Point mutations in a minibinder against the radical SAM core domain of RlmN

The surface this binder covers runs from one face of a helix, across neighboring beta strands, to loops carrying both greasy and positively charged side chains. It belongs to the radical SAM core domain of RlmN, a probable dual-specificity RNA methyltransferase from Lachnospira eligens. All structures and binding changes here come from computation, and nothing was measured at the bench.

Target sequence: YHHGNSVCISSQVGCRMGCRFCASTLNGKVRDLRPSEMLDQIYRIQKITGERVSNVVVMGSGEPMDNYDNLIKFIELLNDERGLNISQRNITVSSCGIVPKLKELADLKLQITLAISLHAPNDELRKTMMPIANKYSIEEIMDVCRYYIECTGRRISFEYSLVKGVNDSMECAKQLIELVKGMNCHINLIPVNPIKERDYKQTGKEEVYAFKNKLEKNGINVTIRREMGRD

Starting binder, 81 residues: QSEEEERQILIEESEKAIEFLKNGEELSFEELFEMYLDASEFAKGDEELDKIAIKVTYAGINGNNEKAIKFLEELLKKLKQ

Predicted starting complex, target first:
Amino acid sequence: YHHGNSVCISSQVGCRMGCRFCASTLNGKVRDLRPSEMLDQIYRIQKITGERVSNVVVMGSGEPMDNYDNLIKFIELLNDERGLNISQRNITVSSCGIVPKLKELADLKLQITLAISLHAPNDELRKTMMPIANKYSIEEIMDVCRYYIECTGRRISFEYSLVKGVNDSMECAKQLIELVKGMNCHINLIPVNPIKERDYKQTGKEEVYAFKNKLEKNGINVTIRREMGRD
Amino acid sequence: QSEEEERQILIEESEKAIEFLKNGEELSFEELFEMYLDASEFAKGDEELDKIAIKVTYAGINGNNEKAIKFLEELLKKLKQ
């Protein structure tokens, strides 16, 4: 609680990205949310909880970069001192890696936190998890992430869901280390939740820590995920 | 899915989440939000269920495992009546 109160909000009803980790893709994209609808999620949570929200994570339903213009307007309204007056540093936007839109975002030089749903250290594996990998390679994503860091001075946060026997090997860890070498970034390791992913199995606790320790020994900032945007 | 199937899935998710949190394990924002979506869609205008689902997600996102467990138990009580 010492870092303020966080909420997670949606940017779309449904999502057309088809990611295996996201239930919101089951019916495809229904519609984009307008800035007022994104704000209303926050106001409703404040009313129900009786608490002031100070941190916002855009990662619920939808891909924010697929609703770019509304997202940008929402960030502007969220930061407005006449409204919620939430610092851009307390806004996190999570994306599956729509490269052209991430480049546009970088050019705006915002101070938000950008989180990337990476989940795999190579394209062959990523394509099995995330259909967007068929359109944008990891190399293209890493290039735009480096551009983003140069433009904004803000570190990138990468999300990596650990799946037993799929992406949790020491070779995967080695590949991930090479991908982010020298980059101003943080990695969130997310052990897969068997409640939701019946076809995937959760990486064992020892293997999760071994993966984390290998990354840390190579100078990478790594957290086993509790909360995005609180790092 | 039938309403009863949705109810049973949500009960199972809630029970597993409670066990997870009691053991000191962490749930990601994505996991918490997906549970919220399931509960909110099941509620279908039941404002009390929807408010409980929001309280669960908010407590979990903010690292308050004890409150998250408390609200999950309230959710379960509603689901099992």

At the start, the binder's third helix lies against target R44, I45, I48 and T49 and the strand from N5 to C8. Its second helix covers target V57, M59 and G60, and its first helix meets target I195 and K196. Each variant carries one binder mutation and is compared with the baseline, meaning the best design so far.

1. T57->Q changes a third-helix threonine that has no steady contact with the target. With this mutation, predicted binding improves greatly, and the variant becomes the baseline. The glutamine just grazes target C8, while binder F29 loses its packing on target M228. A longer neutral side chain may fill space beside the strand, and glutamine suits a helix better than beta-branched threonine, but so light a contact hardly explains the gain.

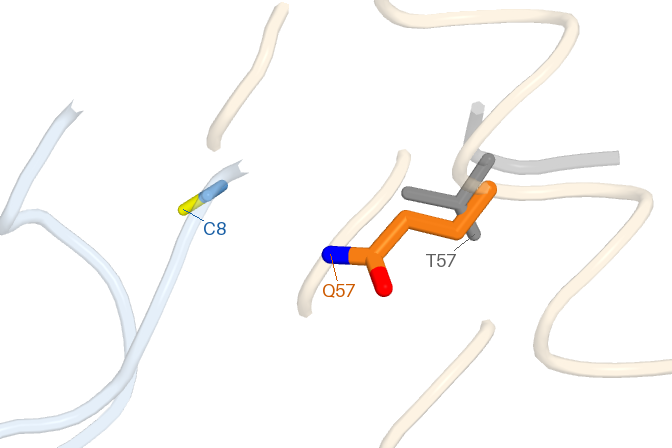
T57->Q beside target C8, with the old side chain gray, the new one orange and target residues blue. Throughout, dashed lines are the polar contacts of just the one model drawn; the text counts only contacts that most of the models share.

2. L75->Q replaces a fourth-helix leucine that makes no regular target contact. Predicted affinity goes up, so the baseline now carries both glutamines. Q75 also stays off the target, but the pose shifts. Binder F29 picks up target E227, and binder E30 gives up both a salt bridge with target R225 and an unfavorable approach to target E159. The benefit is presumably indirect, through how the binder sits.

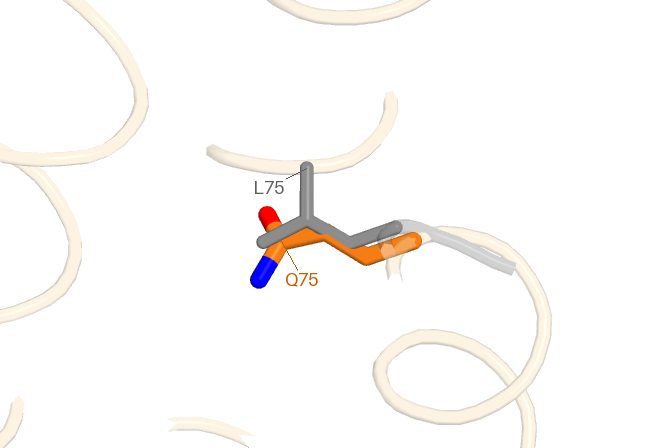
L75->Q, with no target residue near enough to draw.

3. G60->S adds a side chain to a third-helix glycine of the binder that brushes target R230. In the prediction, this variant falls far short of the baseline and is dropped. The serine finds no steady partner and the pose moves, costing the salt bridge from binder E26 to target R230 and the packing of binder F29 on target E227. Perhaps even a small side chain disturbs the helix packing here.

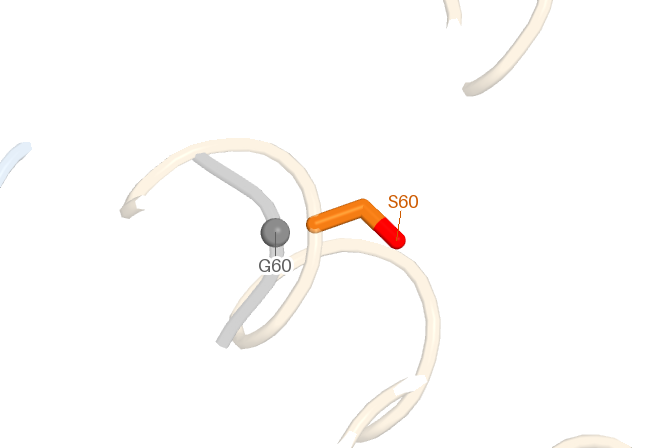
G60->S in the binder, with no target residue close enough to show.

4. K55->M alters a third-helix lysine that rests on target I48. When it is introduced into the baseline, modelled binding is greatly weakened, so the lysine stays. No reliable bound arrangement emerges, which leaves no new contacts to read. Methionine could in principle supply similar hydrocarbon packing, so the lysine's charged, water-friendly tip may matter too.

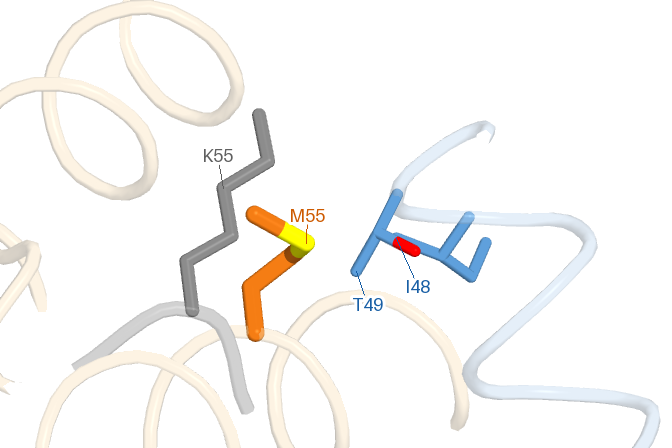
K55->M with target I48 and T49.

5. F33->H swaps the second-helix ring that lies on target G60 and S61. My guess from the modelling is that it weakens binding, and it is not kept. Histidine retains both contacts and adds hydrogen bonds to target S61, including its backbone. Elsewhere, binder E30 approaches target E159 and binder F29 leaves target E227. The new bonds probably fail to repay the cost of burying a more polar ring.

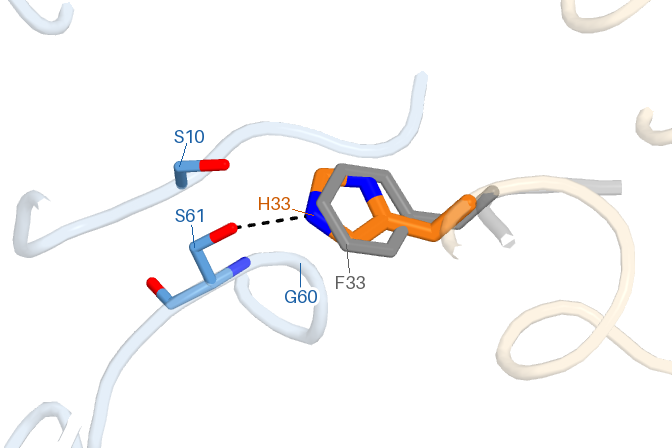
F33->H with target S10, G60 and S61.

6. L27->M changes a binder loop residue that leans on target I195. It is expected to leave affinity about intact, and the baseline stands. Methionine packs on the same isoleucine, and binder E26 gains a salt bridge with target R226. Either flexible hydrophobic side chain seems able to cover this spot.

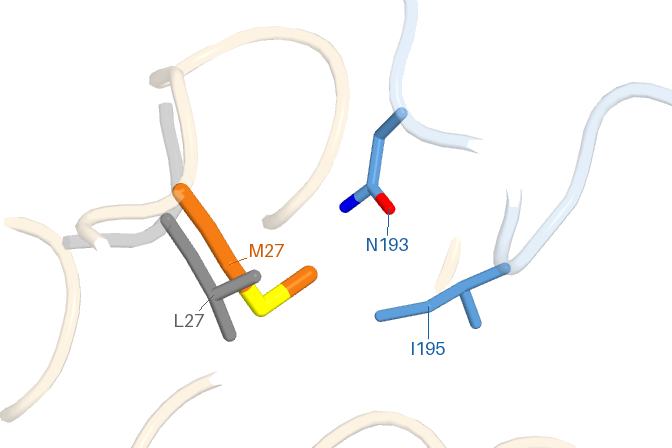
L27->M near target N193 and I195.

7. Q57->D revisits the binder glutamine that grazes target C8. If this mutation were made, binding would probably be badly compromised, so Q57 remains. Aspartate has no steady target contact. Binder I54 gains target R44, but binder E26 and F29 lose target R230 and E227. Like the original threonine, aspartate is short and a poorer helix former than glutamine, and its charge may add a further penalty.

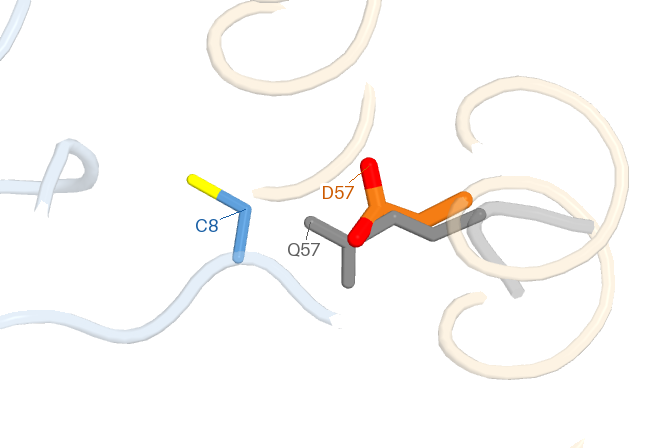
Q57->D next to target C8.

8. F33->I puts a branched aliphatic side chain in place of the binder ring on target G60 and S61. Predicted affinity stays about the same, and phenylalanine is retained. Isoleucine packs on target C8, M59 and G60, suggesting that nonpolar bulk matters more than aromaticity. As with histidine, binder E30 nears target E159 and binder F29 leaves target E227, so those changes alone need not be costly.

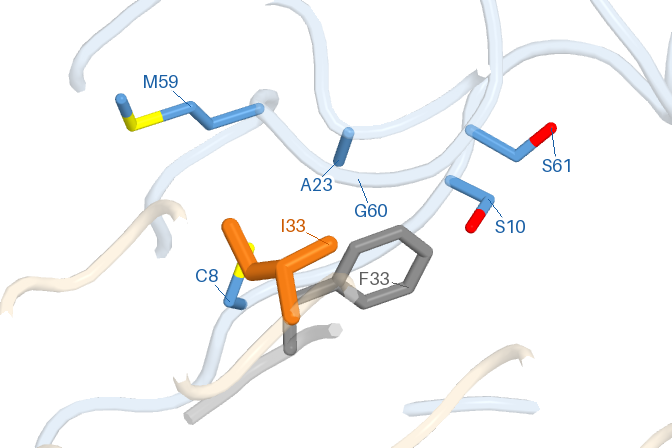
F33->I among target C8, S10, A23, M59, G60 and S61.

9. E13->L replaces a first-helix glutamate that packs on target I195 and K196 and forms a salt bridge with that lysine. The variant's computed binding trails the baseline by a wide margin, and it is discarded. Leucine keeps the packing but cannot pair with the charge. The pose shifts, binder K67 pairs with target E51, and binder E26 and F29 lose target R230 and E227. The acid likely helps hold this end in register.

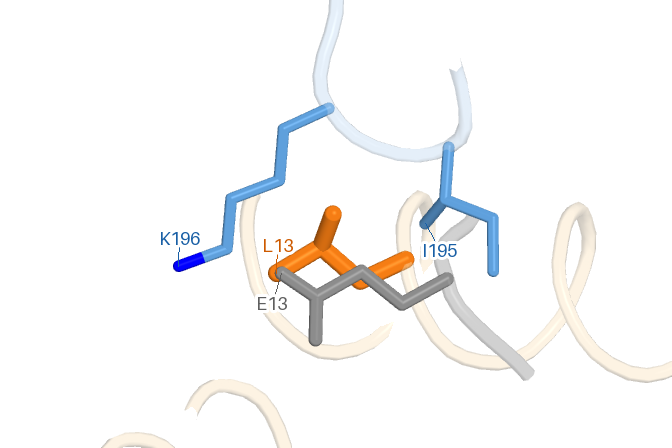
E13->L against target I195 and K196.

10. G63->L puts a large side chain on a binder loop glycine that lightly touches target R230. Once it is introduced, predicted binding is much weaker, so glycine stays. The variant has no dependable docked pose. Leucine may crowd the arginine, or the loop may need backbone angles that glycine adopts most easily.

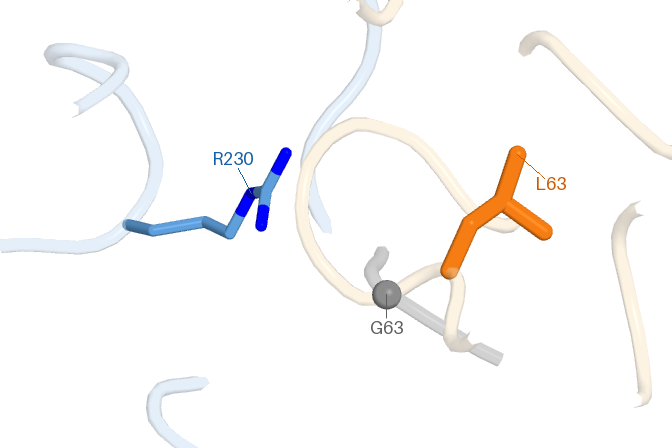
G63->L laid onto the earlier design's pose, with target R230.

11. K55->L tries a branched hydrophobe at the binder lysine lying on target I48. Going by the prediction, my guess is that it weakens binding severely, and it is set aside. As with methionine, the binder cannot be placed with confidence. Leucine is comfortable in helices, so lost charge or reach is a likelier cause than a broken helix.

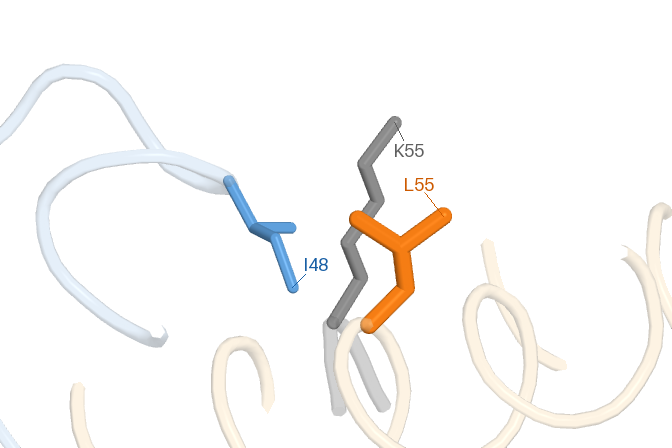
K55->L overlaid on the earlier design's pose, beside target I48.

12. K55->V places a short, beta-branched residue at that same contact with target I48. It is expected to lower affinity sharply and is not carried forward. Again there is no trustworthy pose. Three hydrophobes of different shapes fare alike, which points toward lysine's charge or polarity, although its visible contact is only packing.

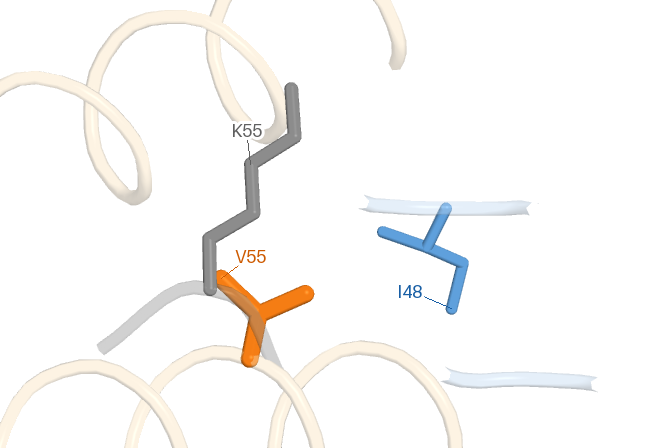
K55->V next to target I48.

13. I54->S shrinks another third-helix residue that sits on target I48. With this change, binding would probably suffer heavily, so isoleucine is kept. Serine hydrogen-bonds to target R44 but no longer covers I48. Binder F20, E25 and E26 gain contacts with target I195, Q202 and N193 respectively, while binder E26 loses target R230 and binder Y58 loses target V7. The added contacts apparently cannot replace the nonpolar fit against the helix.

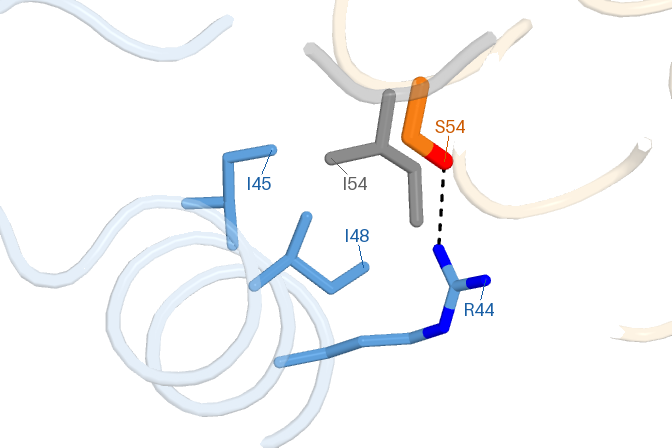
I54->S with target R44, I45 and I48.

14. Y58->M replaces a third-helix tyrosine that hydrogen-bonds to target N5 and E51 and packs on them and on V7, I45 and T49. Predicted affinity drops steeply, and the baseline is unchanged. Methionine keeps most of the packing but loses the hydrogen bonds and the contact with E51. Binder K67 pairs with that glutamate instead, and binder E13 loses its packing on target K196. This pocket seems to want both a ring and a polar tip, though the mutation removes them together.

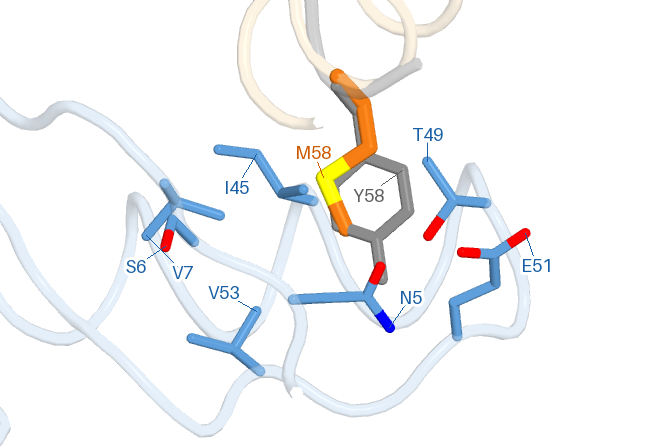
Y58->M amid target N5, S6, V7, I45, T49, E51 and V53.

15. E25->K reverses the charge of a binder loop residue that forms a salt bridge with target K205. The variant underperforms the baseline in the model and is dropped. The new lysine only skims target R230, the pose moves, and binder E26 and F29 lose target R230 and E227. A positive charge probably sits poorly among these basic target residues.

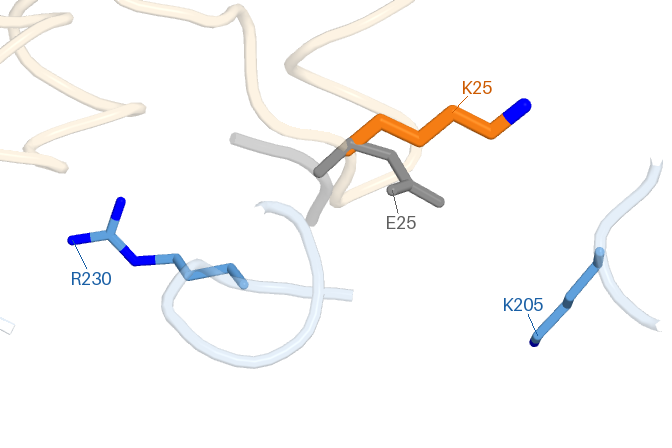
E25->K with target K205 and R230.

16. N62->H changes a third-helix asparagine that packs on target N5 and S6 and hydrogen-bonds to the S6 backbone. When it goes into the baseline, computed binding is far weaker, so asparagine stays. Histidine preserves those local contacts, which therefore don't explain the result. Binder I61 loses target C8 and binder E26 loses target R230, while binder F33 and I54 gain target C8 and R44. The larger ring may nudge its neighbors out of place.

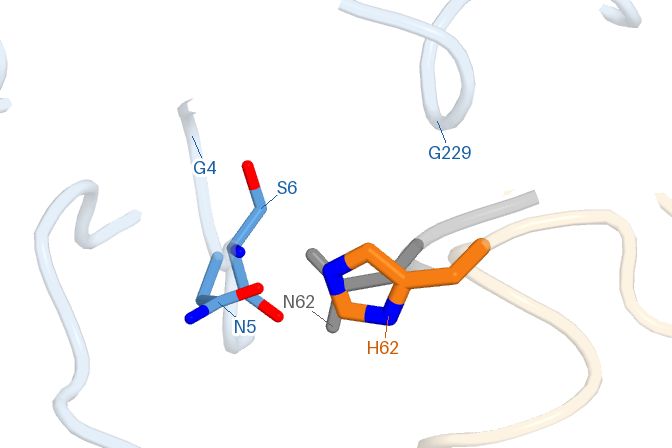
N62->H with target G4, N5, S6 and G229.

17. F33->S cuts the binder ring on target G60 and S61 down to a small polar group. My reading of the prediction is that it weakens binding, and it is not adopted. Serine makes only glancing contact with target C8, M59 and G60. Binder L37 reaches target S61, binder F29 trades target E227 for R226, and binder E30 nears target E159. Alongside histidine and isoleucine, this suggests the site prefers a sizable nonpolar side chain.

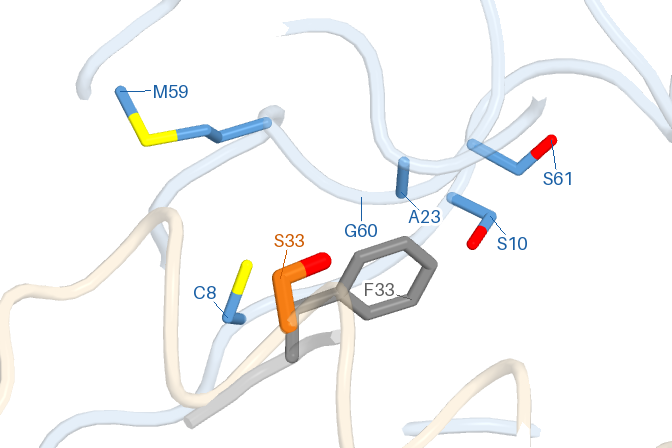
F33->S among target C8, S10, A23, M59, G60 and S61.

18. E30->A trims a second-helix glutamate that makes slight contact with target F21. It is expected to reduce affinity greatly, so the glutamate remains. No convincing pose is found, and that light contact does not explain why. The acid may contribute to the binder's overall charge match with the nearby basic residues.

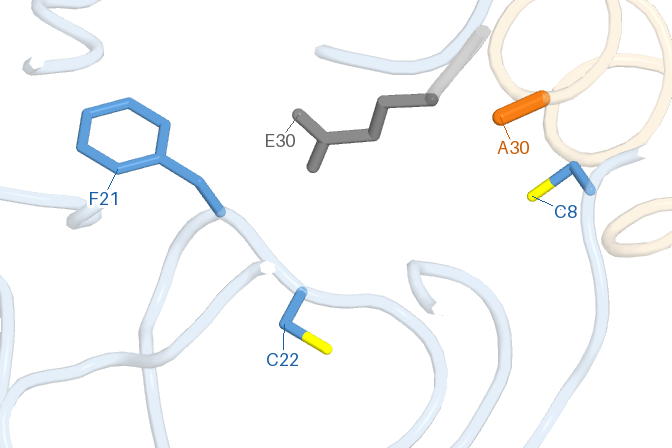
E30->A laid onto the earlier design's pose, with target C8, F21 and C22.

The best design overall is variant 2, carrying T57->Q + L75->Q. It is predicted to bind far better than the starting binder, with a confidently modelled interface.

Final sequence: QSEEEERQILIEESEKAIEFLKNGEELSFEELFEMYLDASEFAKGDEELDKIAIKVQYAGINGNNEKAIKFLEEQLKKLKQ

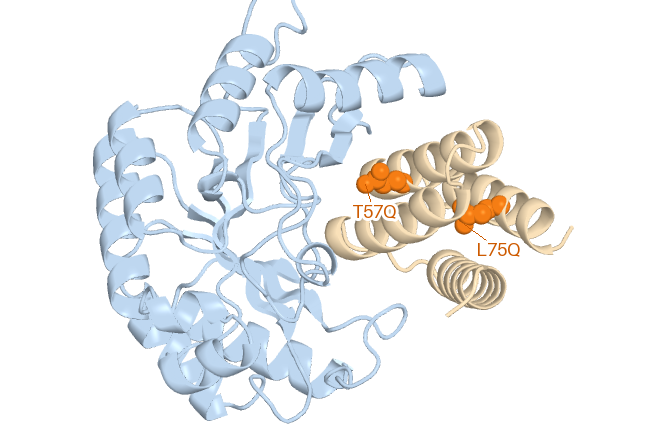
The final complex, with the target pale blue, the binder pale orange and side chains that differ from the start as orange spheres.

For this target, the predictions favor nonpolar packing bordered by well-placed charges. On the binder's third helix, they favor I54 and K55 against target I48, Y58 reaching target N5 and E51, and compact N62 at the target S6 backbone. Binder position 57 does best with glutamine near target C8, and glutamine at 75 appears to help indirectly. Position 33 wants a substantial hydrophobe over target G60, with phenylalanine and isoleucine about equal, and position 27 accepts leucine or methionine on target I195.

Around the edge, the predictions favor binder acids at 13 and 25, facing target K196 and K205, and glutamate at 30 for less obvious reasons. They argue against enlarging binder G60 or G63, making 55 hydrophobic, putting aspartate at 57, or trading nonpolar packing at 33 and 54 for extra hydrogen bonds.